The target is an ATPase from Caballeronia.

Target sequence: MTAQGHPTPISERVRLVIELTRINSEHLRSKSRFAGVEIELESALAASRPEARTSQQVLRIEMLRDELWEADRSLSALEAERARLETALANVEAAARTAHARDSR

Starting minibinder sequence: MSEEEREKQERLEELIYHLEGLVKRLREDMEFDKRKGADKSGVKQNVKNALEYLEEELEEIGAPEDSPNVKKLRELQEKLKEIQRELNE

This is the structural model for those sequences.
């Protein structure tokens, strides 16, 4: 299967809905990961007072904060892509409705 | 086979390819995320839209209902409806 093995493309409307479904599925997984890291970080912070933390506890908290930052960036990227696809879909849907109205005359 | 009919079958084959991937991913995600309380509203709406637009695309393509590719797409359509019902539980 090459990019040049040209089957006739499915409609842009269908393609965009398929992609939006995939993006929303990935967003759900990423929200679950974010929530899991958030719980782990809260537990690590609660395990000791800030002034009494061992070096190992400090390093683990820093690692969890880095993971939370990375998960947050992933969520932001997915949300931006979702917004882009939703706008594209709305434009294609509007164009399809206009074309349908003309054919119905 | 005419060029017009060949184009219809190619559109159906592309749909089959993408829908098989979508059904597989959705089922894997649902098995992964059996935790209650997850917000699935966006996925639910997009599955509903996919089903609606798939039916419209099939009507636009106009291939015979007894063709193997249309029968395959109807099977995938039923799998998406099963997924939709599970998402609404």
């Amino acid at each position: 299967m090459t990019a040049q093995g040209h089957p006739t493309p499915i409609s842009e409307r269908v393609r965009l809905v398929i992609e939006l479904t995939r993006i929303n599925s990935e967003h759900l997984r990423s929200k679950s990961r974010f929530a899991g890291v958030e719980i782990e970080l809260e537990s690590a912070l609660a395990a000791s007072r800030p002034e009494a933390r061992t070096s190992q506890q400090v390093l683990r908290i820093e690692m969890l904060r880095d993971e939370l930052w990375e998960a947050d960036r992933s969520l932001s990227a997915l949300e931006a892509e979702r917004a882009r696809l939703e706008t594209a879909l709305a434009n294609v849907e509007a164009a399809a409705r206009t074309a349908h109205a003309r054919d119905s005359r | 086979m005419s060029e017009e009919e060949r184009e219809k079958q190619e559109r159906l084959e592309e749909l089959i390819y993408h829908l098989e991937g979508l059904v597989k991913r959705l089922r894997e995600d649902m098995e992964f995320d059996k935790r209650k309380g997850a917000d699935k509203s966006g996925v639910k709406q997009n599955v509903k839209n996919a089903l609606e637009y798939l039916e419209e695309e099939l009507e636009e393509i106009g291939a015979p209902e007894d063709s193997p590719n249309v029968k395959k797409l109807r099977e995938l359509q039923e799998k998406l409806k099963e997924i939709q019902r599970e998402l609404n539980e």

All structures and binding effects described here were predicted by computation, and none was measured in a laboratory.

## Variant 1: positions 15 and 28

The starting binder, the first reference, received Leu15→Asp and Glu28→Val in helix 1. Leu15 had rested against target Ile10, while Glu28 had grazed target Arg29.

Predicted affinity fell sharply, and the variant could not be placed reliably on the target. A charge beside nonpolar Ile10 may have been costly, although either mutation could have contributed.

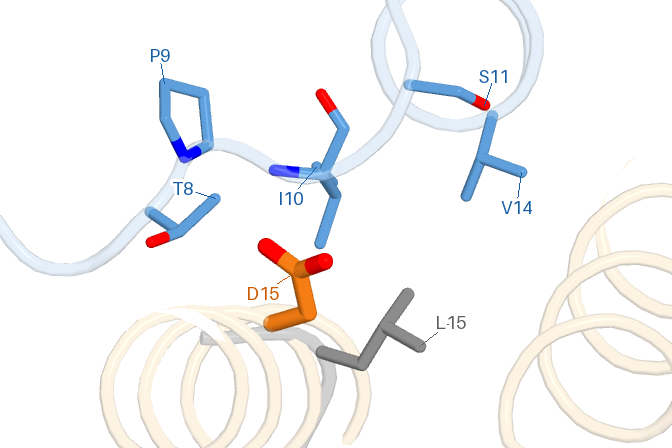
Leu15→Asp overlaid on the reference pose near target Ile10 and Val14, with the old side chain gray, the new one orange and target residues blue. The close-ups each come from a single predicted structure, whose polar contacts are dashed; the description keeps to bonds found in a majority of the models.

## Variant 2: positions 15 and 46

Leu15→Met changed the same Ile10 contact, alongside Asn46→Met in helix 2, where asparagine had lain against target Leu20 and Thr21.

This variant was predicted to bind far worse. No dependable binding arrangement emerged. Methionine kept position 15 nonpolar, so its shape there, or its length and lower polarity at 46, may have been the difficulty.

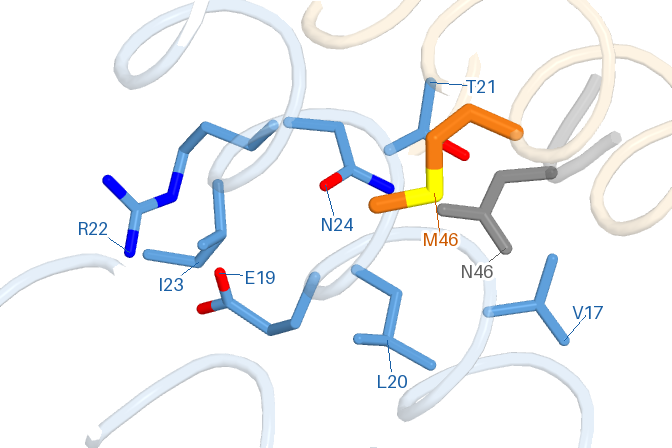
Asn46→Met overlaid on the reference pose near target Leu20, Thr21 and Asn24.

## Variant 3: positions 15 and 56

Leu15→Arg replaced the leucine beside target Ile10, and Glu56→Asp shortened a helix 2 residue that had formed a salt bridge with target Arg13.

Predicted binding was greatly reduced, and the binder's placement was uncertain. Arginine may have suited Ile10 poorly, while the effect of the shorter acid could not be separated.

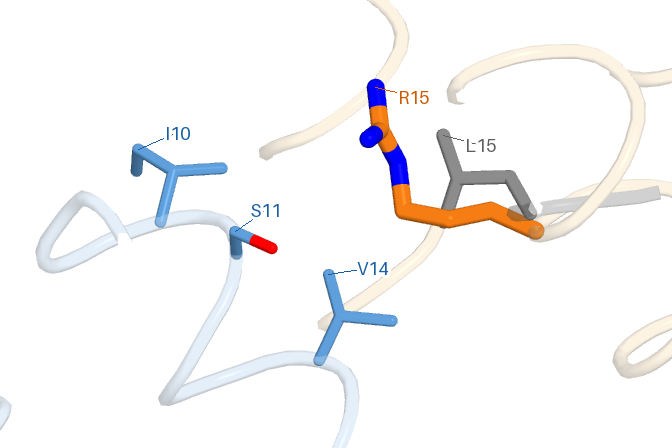
Leu15→Arg near target Ile10, Ser11 and Val14.

## Variant 4: positions 11 and 53

Arg11→Gln was paired with Tyr53→Gln. Arg11 had skimmed the target loop from Thr8 to Ile10. Tyr53, in helix 2, had contacted target Arg13, Val17 and Glu93, hydrogen bonding to the last.

By the model, the variant was much less likely to bind. It gave no trustworthy complex, so the cause remained open.

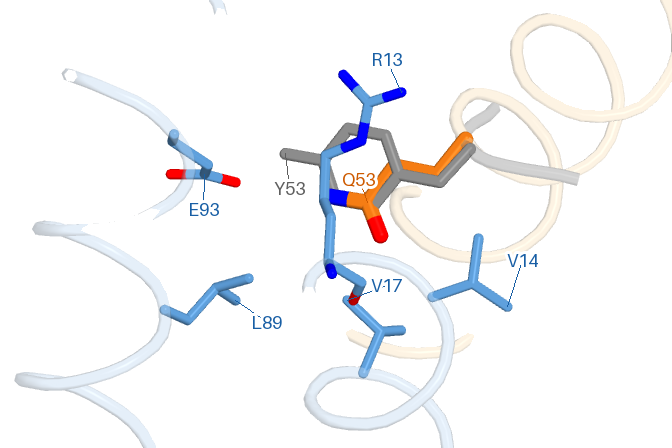
Tyr53→Gln overlaid on the reference pose near target Arg13, Val17 and Glu93.

## Variant 5: positions 46 and 52

Asn46→Ser and Glu52→Arg both altered helix 2. Asn46 had sat against target Leu20 and Thr21, whereas Glu52 had lacked a consistent partner.

Predicted affinity rose substantially, and this variant became the reference. Ser46 kept both contacts and added hydrogen bonds to target Thr21 and Asn24, while binder Phe32 and Asp33 gained contacts with target Arg33 and Leu28, respectively. A compact hydroxyl side chain plausibly fitted this polar patch better. Arg52 made no lasting contact, but its contribution could not be excluded.

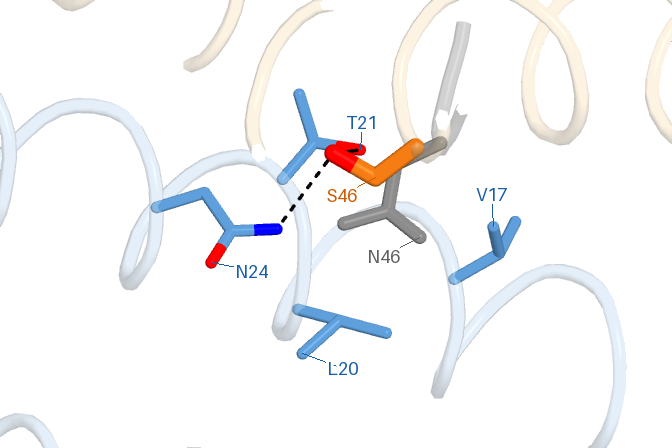
Asn46→Ser near target Leu20, Thr21 and Asn24.

## Variant 6: positions 14 and 22

Helix 1 received Glu14→Asp and Leu22→Phe. Glu14 had leaned on target Pro9 and Ile10, and Leu22 had nestled among target Ile18, Thr21 and Arg22.

The pair lowered predicted affinity steeply. Asp14 lost its hold on the loop, Phe22 retained only Ile18 and Thr21, and the binder shifted. The shorter acid may have lacked reach, or the ring may have been too bulky between the helices.

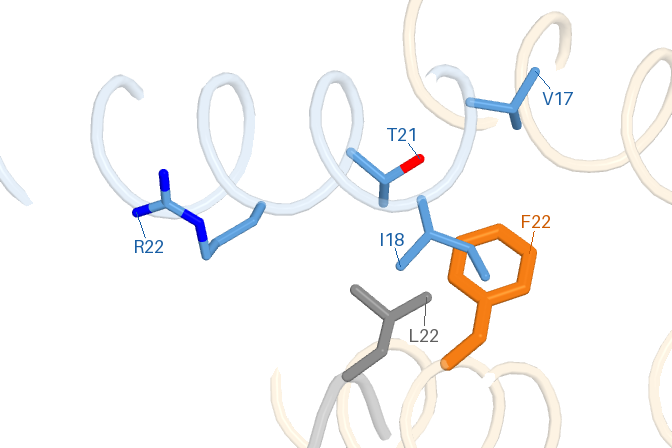
Leu22→Phe near target Ile18, Thr21 and Arg22.

## Variant 7: positions 18 and 57

His18→Val changed a helix 1 contact with target Ile18. Glu57→Ser shortened a helix 2 residue that had touched target Val14 and hydrogen bonded to both the backbone and side chain of target Ser11.

Binding was predicted to be far weaker. Val18 still met Ile18, but Ser57 had no stable partner, suggesting that glutamate's reach and hydrogen bond acceptors mattered at this loop.

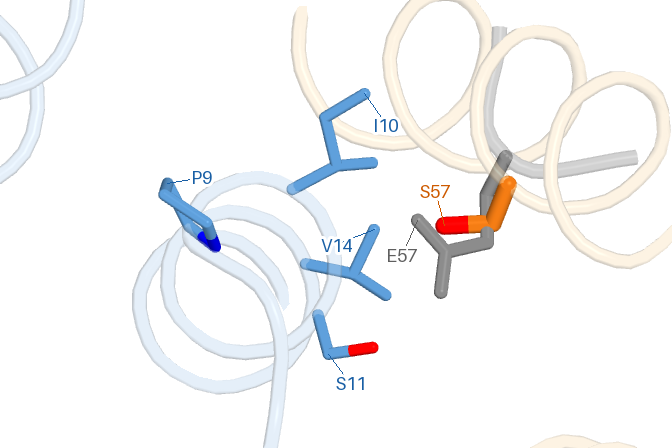
Glu57→Ser near target Ser11 and Val14.

## Variant 8: positions 28 and 29

Glu28→Ile and Asp29→Gln removed neighboring acids from helix 1. Glu28 had only brushed target Arg29, whereas binder Asp29 had formed a salt bridge with it and a hydrogen bond with target Ser25.

Predicted affinity decreased markedly. Ile28 remained peripheral, and Gln29 hydrogen bonded to both target residues. Those neutral bonds probably could not replace the negative charge facing the arginine.

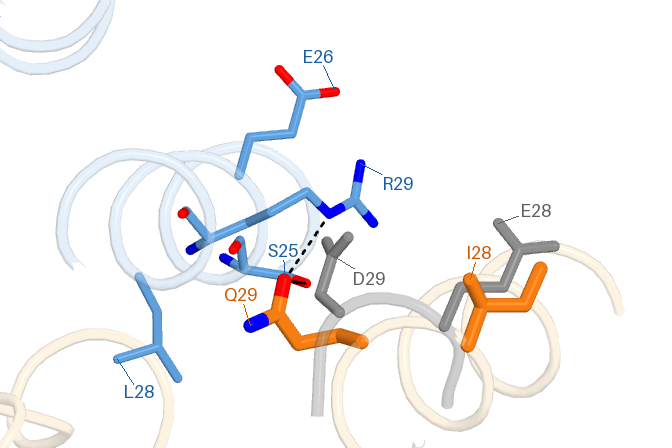
Asp29→Gln and Glu28→Ile near target Ser25 and Arg29.

## Variant 9: positions 14 and 32

Glu14→Lys reversed a charge beside target Pro9 and Ile10. Farther along helix 1, Phe32→Asp replaced a ring that had covered target Arg29, Ser32 and Arg33.

The result was a large loss of predicted binding. Lys14 kept only Pro9, and Asp32 only Arg29, now with a salt bridge. That charge pair may have been a poor exchange for the ring's broad surface.

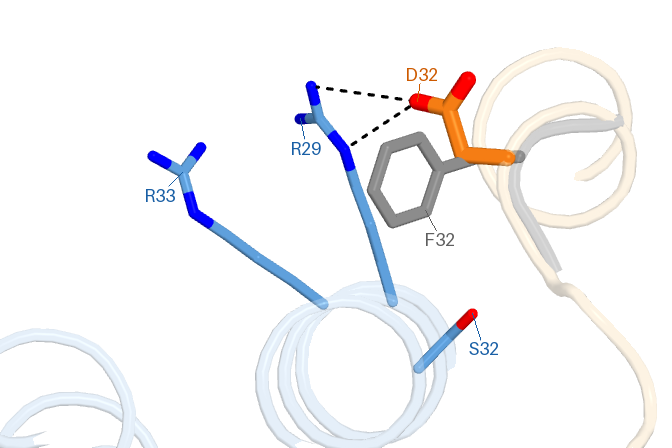
Phe32→Asp near target Arg29, Ser32 and Arg33.

## Variant 10: positions 32 and 46

Phe32→His altered the same ring, and Ser46→Asn restored the starting residue where serine had hydrogen bonded to target Thr21 and Asn24.

Predicted affinity dropped far below that of the reference. His32 made no sustained contact, and Asn46 traded serine's hydrogen bonds for one to the backbone of target Leu20. Both changes probably hurt, consistent with a preference for phenylalanine at 32 and serine at 46.

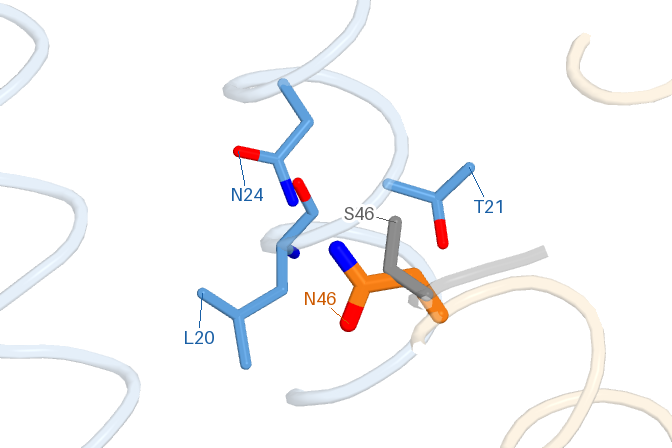
Ser46→Asn near target Leu20, Thr21 and Asn24.

## Variant 11: positions 33 and 53

Asp33→Ala and Tyr53→Ala trimmed helices 1 and 2. Asp33 had touched target Leu28 and hydrogen bonded to target Ser32. Tyr53 had lain across target Arg13, Val17 and Leu89, with a hydrogen bond to Glu93.

Predicted binding improved, and both mutations were carried into the new reference. Ala33 kept Leu28 and Ala53 kept Arg13. The binder shifted, bringing its His18, Phe32 and Asn49 against target Ile10, Leu28 and Val17, respectively. Smaller side chains may have allowed this resettling, and alanine probably suited nonpolar Leu28 better than an acid did.

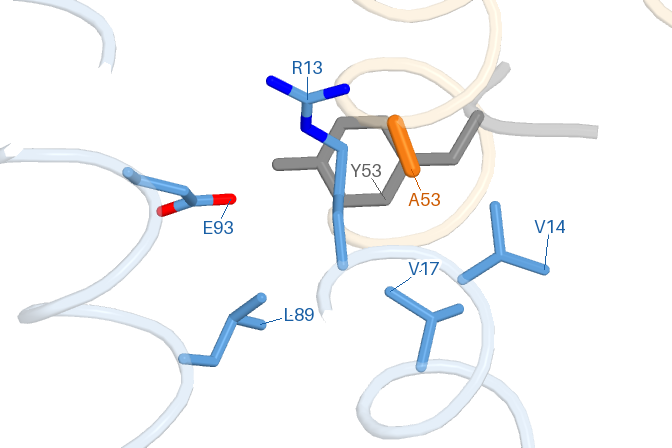
Tyr53→Ala near target Arg13, Val17, Leu89 and Glu93.

## Variant 12: positions 14 and 36

Glu14→Thr and Lys36→Met changed helix 1, where Glu14 had contacted target Ile10 and Lys36 had just reached target Ser32.

Predicted binding was essentially unchanged, so the reference stayed. Thr14 lightly touched target Thr8 and Ile10, and Met36 remained marginal. Neither position appeared to contribute much in this arrangement.

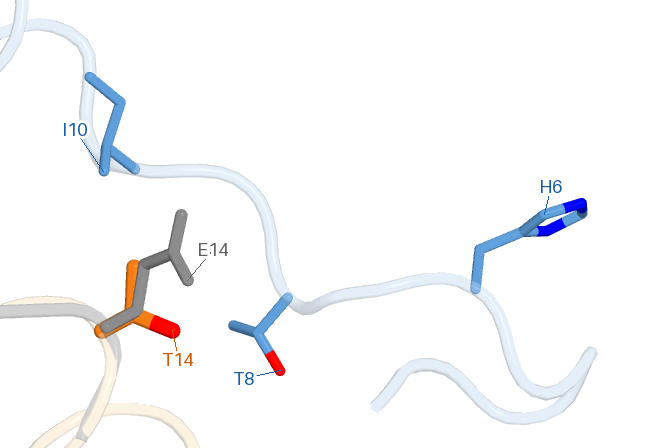
Glu14→Thr near target His6, Thr8 and Ile10.

## Variant 13: positions 32 and 50

Phe32→Trp enlarged the ring lying on target Leu28, Arg29 and Ser32. Ala50→Arg lengthened a helix 2 residue that had scarcely met target Val17.

The model made binding much less likely. The binder adopted a different pose, with Trp32 disengaged and Arg50 forming a salt bridge to target Glu62. The earlier interface probably lacked room for one or both larger residues.

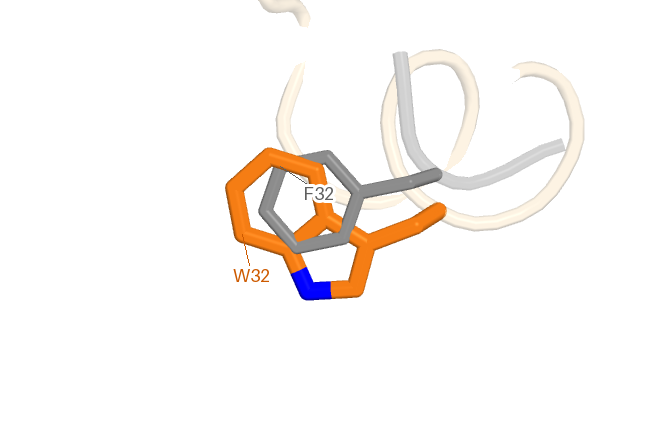
Phe32→Trp, with the reference binder overlaid on the new pose and no target residue near enough to draw.

## Variant 14: positions 15 and 57

Leu15→Arg accompanied Glu57→Lys. Leu15 by now only grazed target Val14, while Glu57 had touched that valine, hydrogen bonded to target Ser11 and formed a salt bridge with target Arg13.

The variant was predicted to bind worse. In a shifted pose, Arg15 rested on Val14, but Lys57 merely brushed target Ile10. Reversing the charge near Arg13 was a likely cause.

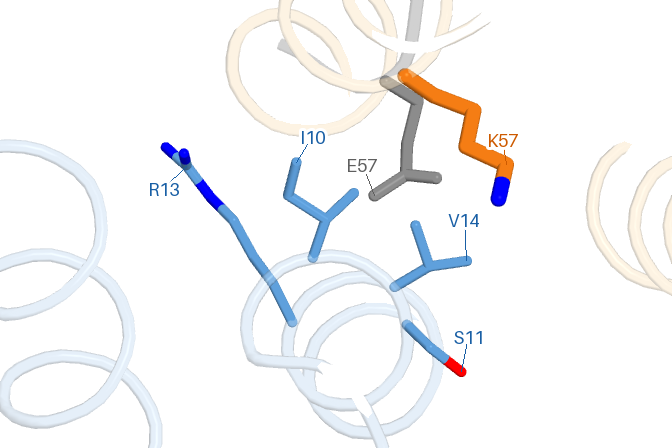
Glu57→Lys near target Ile10, Ser11, Arg13 and Val14.

## Variant 15: positions 42 and 51

Gly42→His and Leu51→Phe added bulk to helix 2. Gly42 had hydrogen bonded through its backbone to target Asn24, and Leu51 had made no regular target contact.

Predicted affinity stayed about level, and neither mutation was kept. His42 lay against Asn24 and hydrogen bonded to target Arg82, while Phe51 stayed out of contact. Binder Ser46 lost its packing against target Thr21, perhaps offsetting the gain.

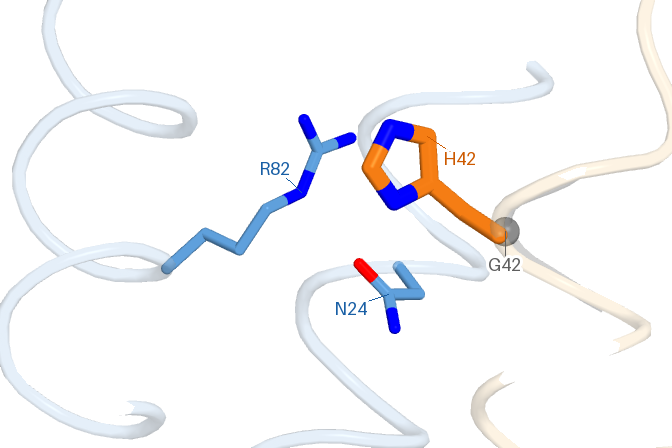
Gly42→His near target Asn24 and Arg82.

## Variant 16: positions 44 and 56

Lys44→Arg changed a helix 2 residue with no persistent partner. Glu56→Arg replaced an acid that had paired with target Arg13 but also sat near target Glu93.

There was little change in predicted binding, and the reference was retained. Arg44 remained unengaged, and Arg56 still touched Arg13, without a salt bridge. Relief of repulsion from Glu93 may have balanced the lost attraction.

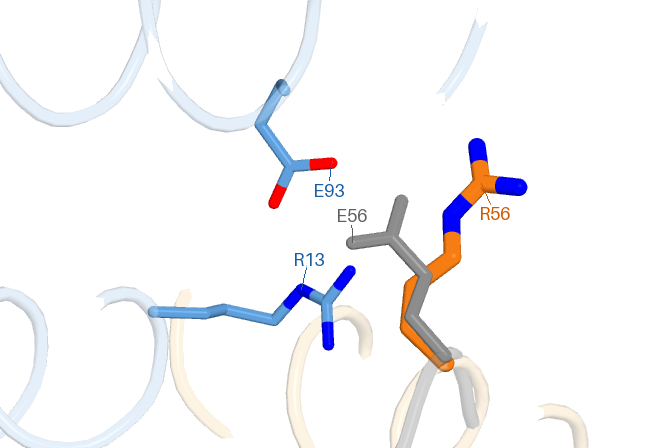
Glu56→Arg near target Arg13 and Glu93.

## Variant 17: positions 26 and 36

Helix 1 received Leu26→Phe and Lys36→Arg. Leu26 had pressed against target Thr21, and Lys36 had lain at the edge of target Ser32.

The variant was predicted to bind about as well as the reference and was not adopted. Phe26 preserved the Thr21 contact, suggesting room for a ring. Arg36 hydrogen bonded to Ser32, while binder Glu14 lost target Ile10, with no evident net benefit.

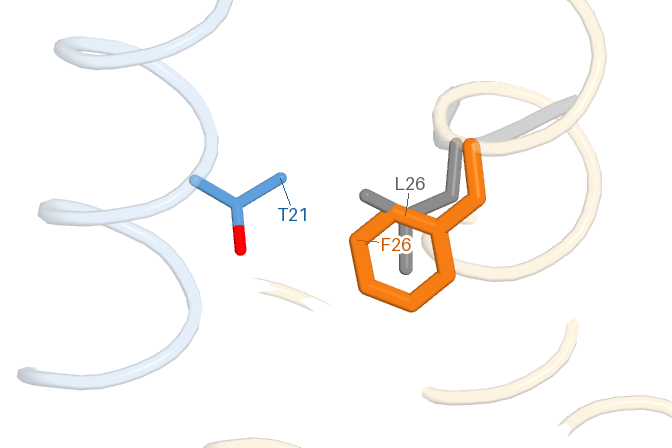
Leu26→Phe beside target Thr21.

## What the predictions favored

The best design was variant 11, which carried Asp33→Ala, Asn46→Ser, Glu52→Arg and Tyr53→Ala and was predicted to bind far better than the start.

Final sequence: MSEEEREKQERLEELIYHLEGLVKRLREDMEFAKRKGADKSGVKQSVKNALRALEEELEEIGAPEDSPNVKKLRELQEKLKEIQRELNE

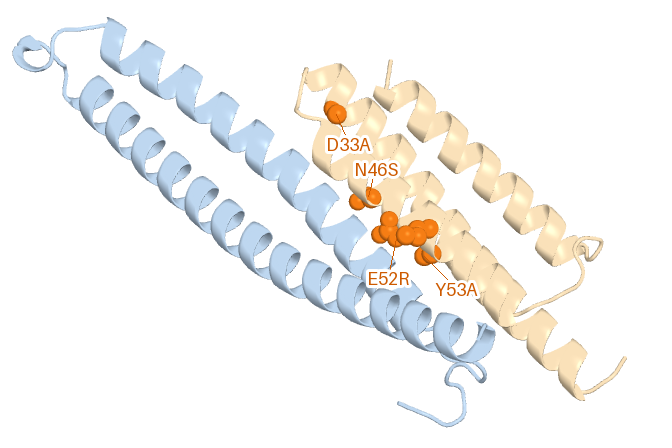
The final complex, with the target pale blue, the binder pale orange and side chains that differ from the start as orange spheres.

On binder helix 1, the predictions favored leucine at 22 against target Ile18 and Thr21, leucine or phenylalanine at 26, and an acid at 29 facing target Arg29. Phenylalanine at 32 and alanine at 33 covered target Leu28. On helix 2, they favored a small hydroxyl side chain at 46 near target Thr21 and Asn24, alanine at 53, and glutamate at 57 reaching target Ser11 and Arg13. Binder Arg52 ultimately paired with target Glu93.

Binder positions 14, 36, 42, 44, 51 and 56 tolerated the substitutions tried on the final design. The predictions argued against removing the acids at 29 or 57, replacing Leu15 or Phe32, and adding bulk at 22, 46 or 50. Because every variant carried two mutations, these preferences for individual positions remained inferences.